# Nanobody substitutions against a DUF1833 protein

The target is a DUF1833 domain-containing protein from Microbacterium, possibly a single domain of it.

Target sequence: MSDTSFIYQVNGSGFANLIRTPSSYEANIRRLVFLLREPDRSTLSLMPLTDGRTIHDVTFDTLPTTFLQAAGTATAMTVELRRVDEDGEERLYTLGHAGSRAETPDVRIEFFGGTRSTLVYPPEVFDVEEAGDIFVHYFHTLTVPEQYTLREFALA

Starting nanobody (VHH): QVQLVETGGGLVQAGGSLRLSCAASGSIRFTYAMGWFRQAPGKEREFVATIIGGSSNIYYADSVKGRFTISRDNGKNMVYLQMHSLKPEDTAIYYCAAEQDLFIRSLDDFDYWGQGTQVTVSS

In silico complex, binder last:
């Protein structure tokens, strides 16, 4: 739909509208992902708003139920997808590359200055360039590329 | 700067009801998650209830399931805890907590906390 806009959040800050840079939306998205190289900018969330909505229309009734997000550093970050599945449930998934995995995840990805972290499998670690490609794909399609595995993250 | 203010605490007889309210204000556009915690004298602070997002992810401590209900007010940064069938064991200072970040990894991942409101349940 041509009336889909996006908002984003960096490192837990307030939300902002995604705008076009002089070169493109894609360049701005890659710039946002690249900010994770900075110690005080360790997360990015990107959320679509449909039906002509903008950040000014976001309320508790319209809190994001779908988004793509990343946490970590430019050389080692997670990429996570929240979506509404066919059964109507909102689920959060950790993206990963195909491949063998140990019984439990053992790669610790830290963010917010180490005050929070998540454990992932080695194939679930991305660098800034690949994460940027995934975010650009999400911007255009509202999906992630099909070659990536999706592992459900659940709160304990 | 973010401020959380709890109201609605007080003294109530066992079996009674109270409704706690919490408002978030300051430099926060909205709260992605809000929760209630409590601390009884001589005990560690414990989780009571959390609501994440609009309404799809609600979690309760086992000790309060079926008696307490967490809810949010539409269009406001407010959360409520409706407490029924109160017991003397529910006596505690109740703390509101809020989080604006989408990266919630546990039920106690909250950056912002209120000063608390006393709930006392007499037998």
């Amino acid at each position: 739909m041509s009336d889909t806009s996006f908002i984003y959040q960096v490192n837990g800050s307030g939300f902002a509208n995604l705008i076009r840079t002089p070169s493109s939306y894609e360049a701005n998205i890659r710039r946002l992902v690249f900010l994770l190289r900075e110690p005080d900018r360790s997360t990015l969330s990107l959320m679509p708003l449909t039906d002509g909505r903008t950040i000014h229309d976001v309320t508790f009734d319209t809190l994001p139920t779908t988004f793509l997000q990343a946490a970590g550093t430019a050389t080692a970050m997670t990429v996570e997808l929240r979506r509404v599945d066919e059964d109507g449930e909102e689920r959060l998934y950790t993206l990963g590359h195909a491949g063998s995995r140990a019984e439990t995840p053992d790669v610790r990805i830290e963010f917010f200055g180490g005050t929070r972290s998540t454990l992932v499998y080695p194939p679930e670690v991305f660098d800034v360039e690949e994460a940027g490609d995934i975010f650009v794909h999400y911007f255009h399609t509202l999906t992630v590329p099909e070659q990536y595995t999706l592992r459900e993250f659940a709160l304990a | 700067q973010v401020q959380l203010v709890e109201t609605g605490g007080g003294l109530v007889q066992a079996g009674g009801s109270l409704r706690l309210s919490c408002a978030a204000s300051g430099s926060i556009r909205f709260t992605y998650a809000m929760g209630w915690f409590r601390q009884a004298p001589g005990k560690e602070r414990e989780f009571v209830a959390t609501i994440i997002g609009g309404s799809s992810n609600i979690y309760y401590a086992d000790s309060v399931k079926g008696r307490f209900t967490i809810s949010r007010d539409n269009g406001k940064n407010m959360v409520y805890l409706q407490m029924h069938s109160l017991k003397p064991e529910d006596t505690a200072i109740y703390y509101c907590a809020a989080e604006q970040d989408l990266f919630i990894r546990s039920l106690d991942d909250f950056d912002y906390w209120g000063q608390g409101t006393q709930v006392t349940v007499s037998s």

The site spans strands and loops. It mixes hydrophobic target residues, including Met47, Phe60, Leu63, Phe67, Phe111 and Leu155, with the charged Glu80, Arg82, Glu90 and Arg116.

Every structure and binding outcome here is computed rather than measured. Numbering runs sequentially along each chain and follows no antibody scheme. Each step modifies the reference, meaning the best design so far.

## Step 1: L102V

With L102V, the nanobody is predicted to bind more tightly and becomes the reference. Valine in CDR3 keeps leucine's packing against target Met47 and Phe67 and adds a backbone hydrogen bond to target Gln9. CDR2 also gains hydrogen bonds to target Phe60 and Glu90. The shorter side chain may let the loops settle closer.

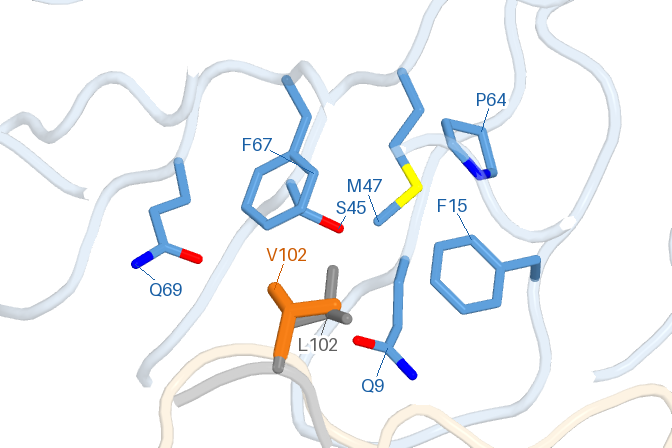
L102V near target Gln9, Met47 and Phe67, with the old side chain gray, the new one orange and target residues blue. Throughout, dashed lines are the polar contacts of just the one model drawn; the discussion ignores those that don't recur across predictions.

## Step 2: I52F

I52F leaves predicted binding about the same and is not kept. In CDR2, isoleucine grazes target Phe60, whereas phenylalanine rests against target Leu155 without evident benefit.

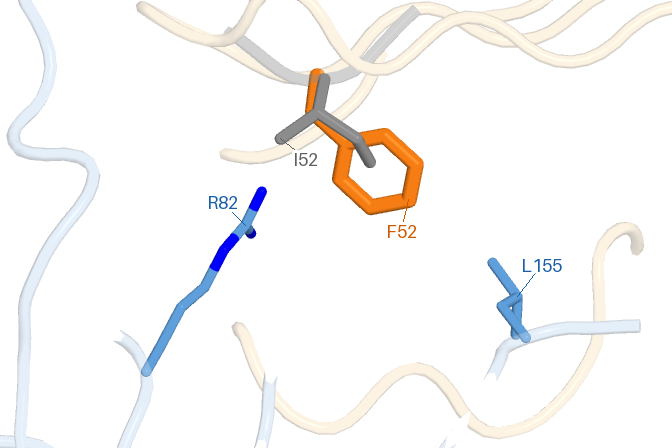
I52F with target Arg82 and Leu155.

## Step 3: R29A

R29A is computed to be neutral, so the reference stands. This CDR1 position gives up its contact with target Ile55, while neighboring binder residues gain some contacts and lose others.

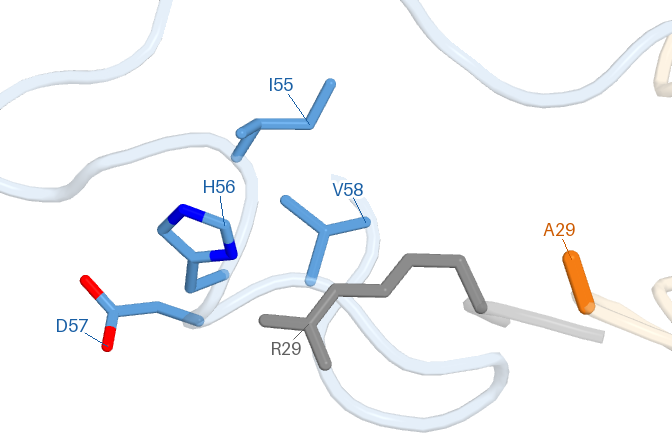
R29A beside target Ile55 through Val58.

## Step 4: Y32E

Y32E is computed to be strongly unfavorable and is dropped. The CDR1 tyrosine lies against target Phe67 and hydrogen-bonds to target Arg82. Glutamate could in principle pair with that arginine, but the complex cannot be modelled reliably. A charge may be poorly suited to such hydrophobic surroundings.

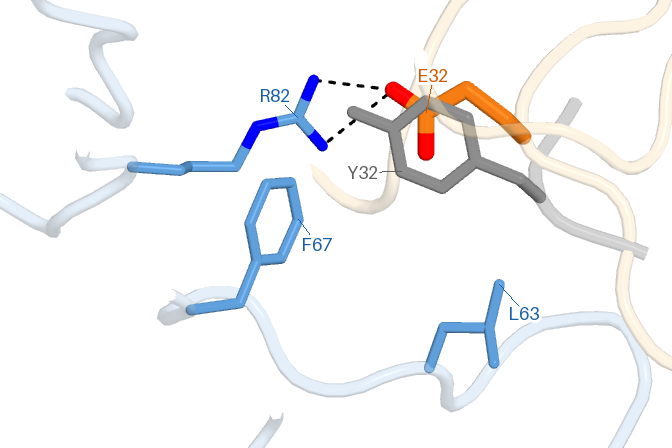
Y32E with target Leu63, Phe67 and Arg82.

## Step 5: Y32W, A33I, G54S and V102M

Together, Y32W, A33I, G54S and V102M give a design predicted to bind much more weakly, and none is kept. Binder Trp32 spreads across target Leu63, Pro64, Thr65 and Phe67 but loses the hydrogen bond to target Arg82. Binder Ser54 and Met102 lose backbone hydrogen bonds to target Phe60 and Gln9, respectively, and binder Ile33 makes no lasting contact. The lost bonds may outweigh the added packing, although no substitution is isolated.

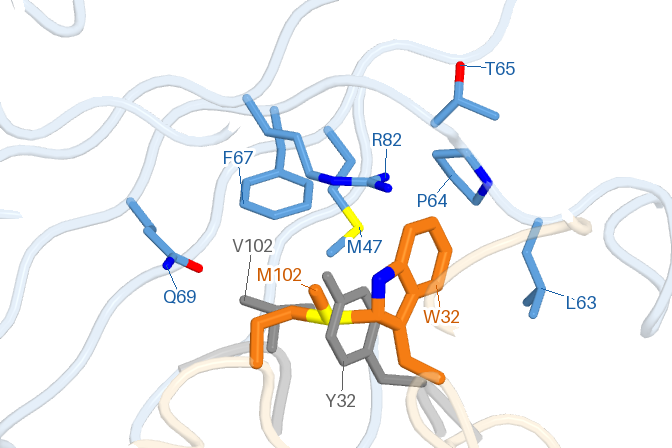
V102M and Y32W with target Met47, Leu63, Phe67 and Arg82.

## Step 6: Y32L

The Y32L variant is predicted to bind far more weakly, so binder Tyr32 stays. No dependable bound arrangement emerges. Hydrophobicity alone seems insufficient here, since leucine lacks both the ring that meets target Phe67 and the hydroxyl available to target Arg82.

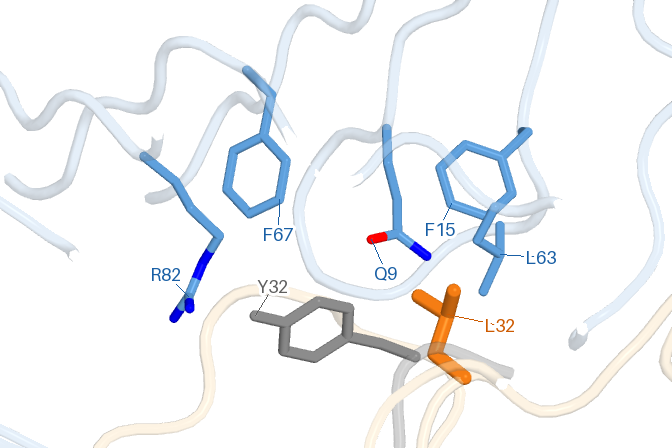
Y32L with target Leu63, Phe67 and Arg82.

## Step 7: R29N, V102E, F103Y and D109S

The combination of R29N, V102E, F103Y and D109S is computed to be highly unfavorable and is discarded. Its contacts are too uncertain to interpret. One plausible cost is placing a charge where binder Val102 meets target Met47 and Phe67, but the other substitutions may contribute.

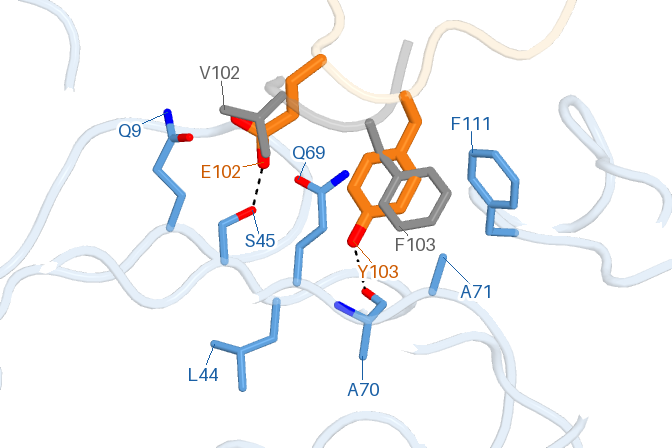
F103Y and V102E with target Gln9, Gln69 and Phe111.

## Step 8: Y32W, N57V, V102F and R105L

Predicted binding is much weaker with Y32W, N57V, V102F and R105L, and the reference is unchanged. The variant cannot be placed with confidence. Leucine cannot reproduce the salt bridge from binder Arg105 to target Glu80, and larger rings at binder positions 32 and 102 might crowd target Phe67. These possible costs cannot be separated.

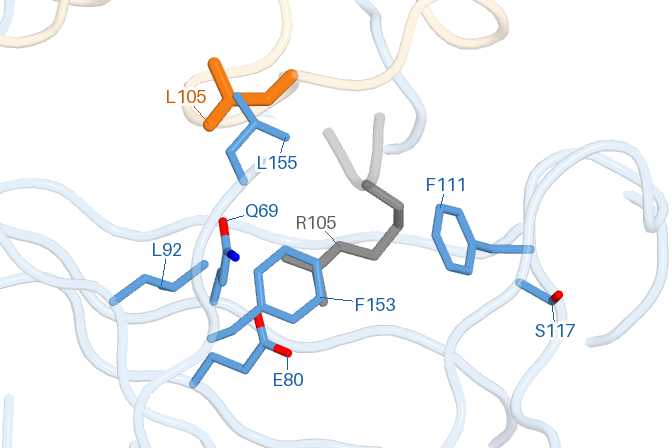
R105L, overlaid on the earlier design's pose, with target Glu80, Phe111 and Phe153.

## Step 9: R29W, M34I, N57Q and L107D

R29W, M34I, N57Q and L107D are computed to be strongly unfavorable as a set and are not retained. The two CDR1 positions keep their partners, and binder Gln57 gains a hydrogen bond to target Arg82. However, binder Asp107 loses leucine's packing against target Leu155 and Ala156, and binder Ile104 also leaves target Leu155. Disruption of this hydrophobic patch is a plausible, unproven cause.

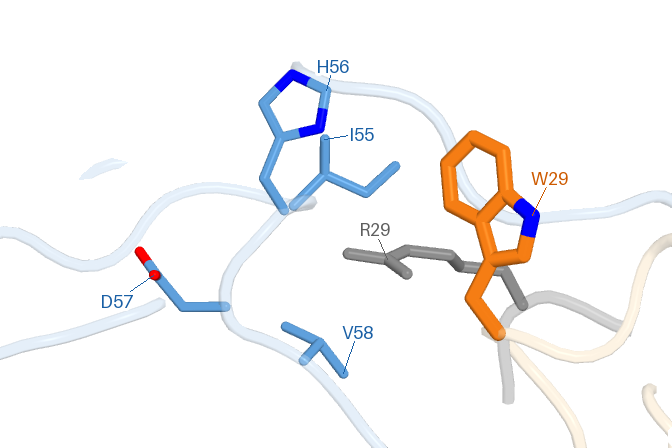
R29W beside target Ile55 through Val58.

## Step 10: R105F

R105F gives a nanobody predicted to bind far more weakly, and it is set aside. The CDR3 arginine forms a salt bridge with target Glu80 and a hydrogen bond with target Thr118. The variant yields no reliable complex, perhaps because phenylalanine can satisfy neither polar partner.

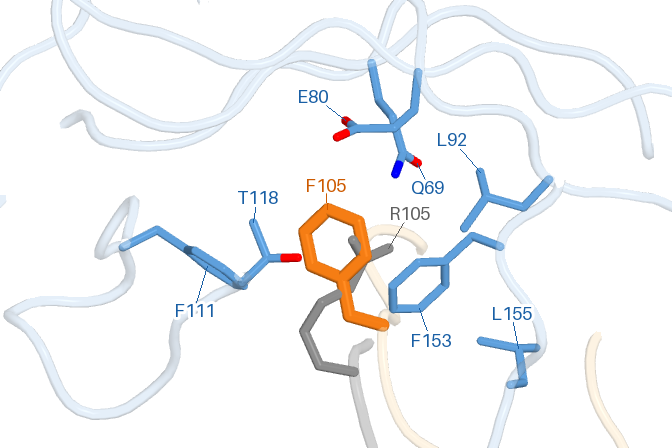
R105F with target Glu80, Thr118 and Phe153.

## Step 11: R105H

R105H is computed to be favorable and joins L102V in the reference. Histidine hydrogen-bonds to target Glu80 and Thr118 and retains packing against target Phe153. Compared with phenylalanine, it suggests that this position needs hydrogen bonding, though not necessarily a salt bridge. CDR1 shifts too: binder Phe30 gains target Thr59 and Phe60, while binder Tyr32 trades target Phe67 and Arg82 for Leu63.

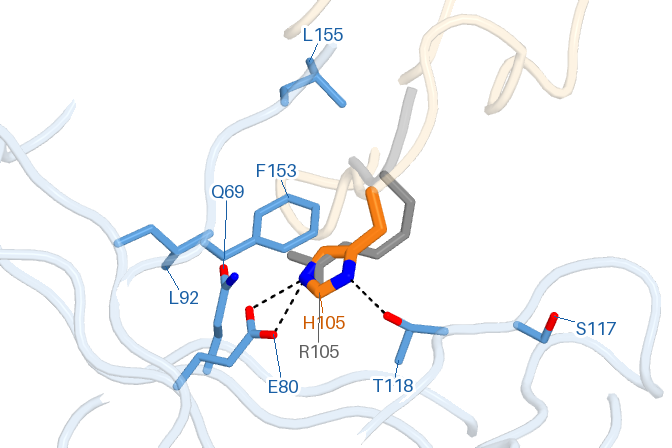
R105H with target Glu80, Thr118 and Phe153.

## Step 12: F103Y

F103Y makes little difference to predicted binding and is not adopted at this step. The CDR3 ring remains among target Thr43, Gln69, Ala70, Ala71, Glu80 and Phe111. Tyrosine adds a hydrogen bond to target Thr78, which may only repay the cost of taking its hydroxyl out of water.

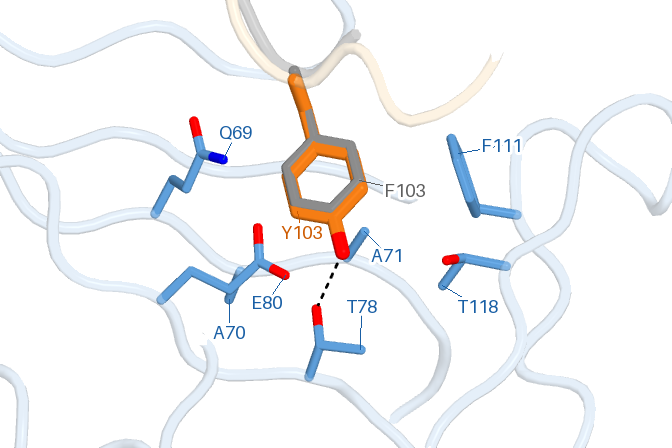
F103Y with target Gln69, Thr78 and Phe111.

## Step 13: I52V

The computed effect of I52V is negligible, so isoleucine stays. Both side chains only brush target Leu155, leaving little to lose by trimming this CDR2 residue.

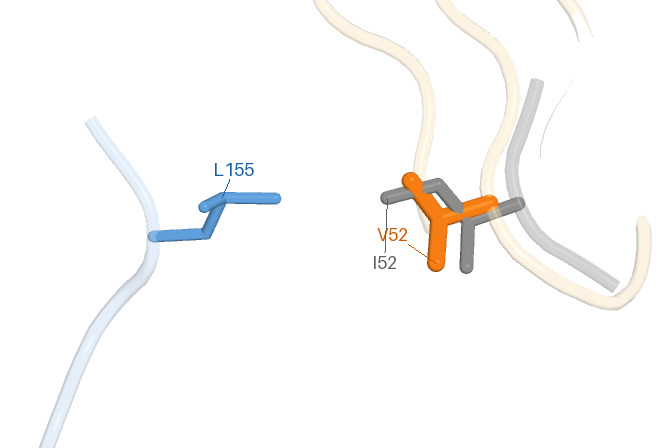
I52V with target Leu155.

## Step 14: F30M

With F30M, the design is predicted to bind about as tightly, and the reference holds. Methionine keeps target Phe15 and Phe60 as partners but loses target Thr59 and Leu63. A flexible hydrophobic chain appears adequate at this CDR1 position.

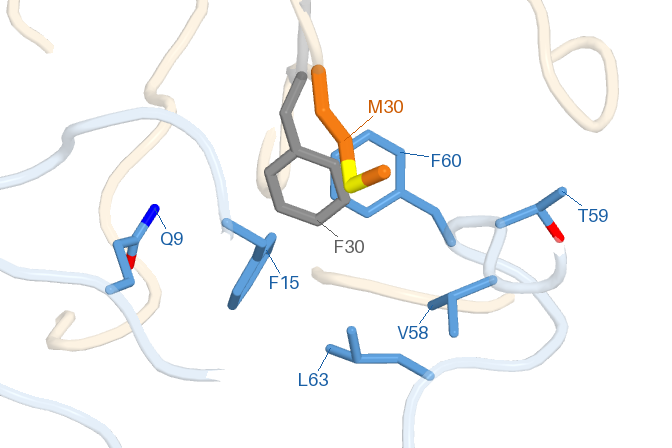
F30M with target Phe15, Thr59, Phe60 and Leu63.

## Step 15: F30Y, D101F, F103L and D109P

Combining F30Y, D101F, F103L and D109P is computed to be very unfavorable, and all are dropped. No trustworthy pose results. In the reference, binder Asp101 hydrogen-bonds to target Gly12 and Thr43, and binder Asp109 pairs with target Arg116. Removing both carboxylates along with the ring of binder Phe103 may undermine CDR3, but individual effects are unknown.

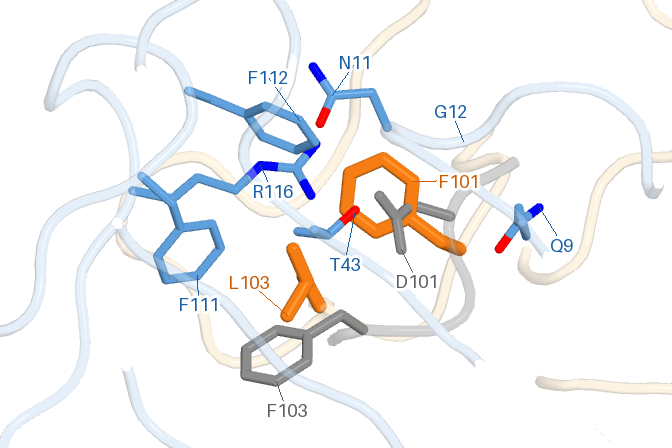
F103L and D101F, overlaid on the earlier design's pose, with target Gly12, Thr43 and Phe111.

## Step 16: T31I, G53R, F103Y and D111S

The design carrying T31I, G53R, F103Y and D111S is predicted to bind more tightly and becomes the reference. Where glycine only skims target Phe60, Arg53 in CDR2 hydrogen-bonds to the backbone of target Leu63 and Pro64. It also forms a salt bridge with target Glu90, despite the nearby positive charge of target Arg82.

Binder position 31 remains peripheral, binder Tyr103 bonds to target Thr78, and binder Ser111 replaces a salt bridge to target Arg116 with a hydrogen bond. The new arginine is an attractive explanation, especially as F103Y alone is neutral, but no variant isolates it.

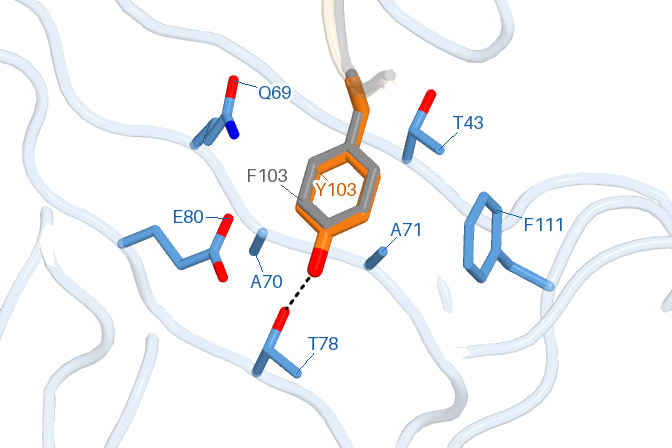
F103Y with target Thr43, Thr78, Glu80 and Phe111.

## Step 17: D108N

D108N leaves computed binding essentially unchanged and is not kept. Neither side chain at this CDR3 position makes sustained contact with the target.

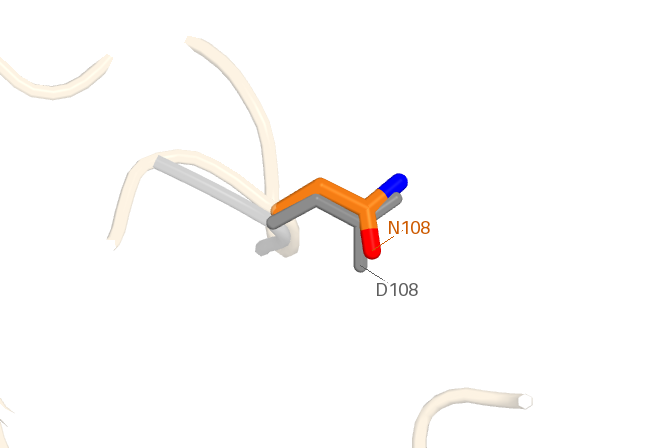
D108N, with no target residue near enough to draw.

## The resulting design

The best design comes from step 16 and carries T31I, G53R, L102V, F103Y, R105H and D111S. It is predicted to bind far more tightly than the starting nanobody, with a confidently modelled interface.

Final sequence: QVQLVETGGGLVQAGGSLRLSCAASGSIRFIYAMGWFRQAPGKEREFVATIIRGSSNIYYADSVKGRFTISRDNGKNMVYLQMHSLKPEDTAIYYCAAEQDVYIHSLDDFSYWGQGTQVTVSS

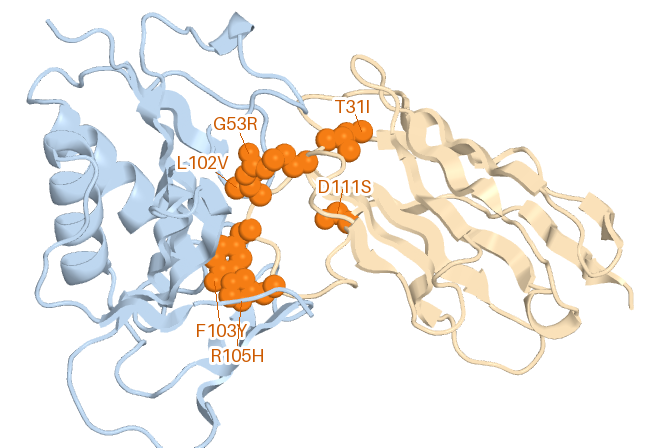
The final complex, with the target pale blue, the binder pale orange and side chains that differ from the start as orange spheres.

## What this target wants from a binder

The predictions favor an interface carried mainly by CDR3. Binder position 102 suits a compact hydrophobic residue against target Met47 and Phe67, and position 103 accepts phenylalanine or tyrosine. Binder position 105 needs a hydrogen-bonding partner for target Glu80 and Thr118, with histidine the best tried. The favored designs also retain binder Asp101, Leu107 and acidic residues facing target Arg116, although these are not tested individually.

Outside CDR3, the models favor binder Tyr32, a hydrophobic residue at position 30 and, as part of a combination, Arg53. Binder positions 29, 52 and 108 tolerate the single substitutions tried.

The predictions argue against glutamate or leucine at binder position 32 and phenylalanine at 105. With less certainty, because the evidence comes from combinations, they also discourage bulk or charge at 102 and an acidic residue at 107.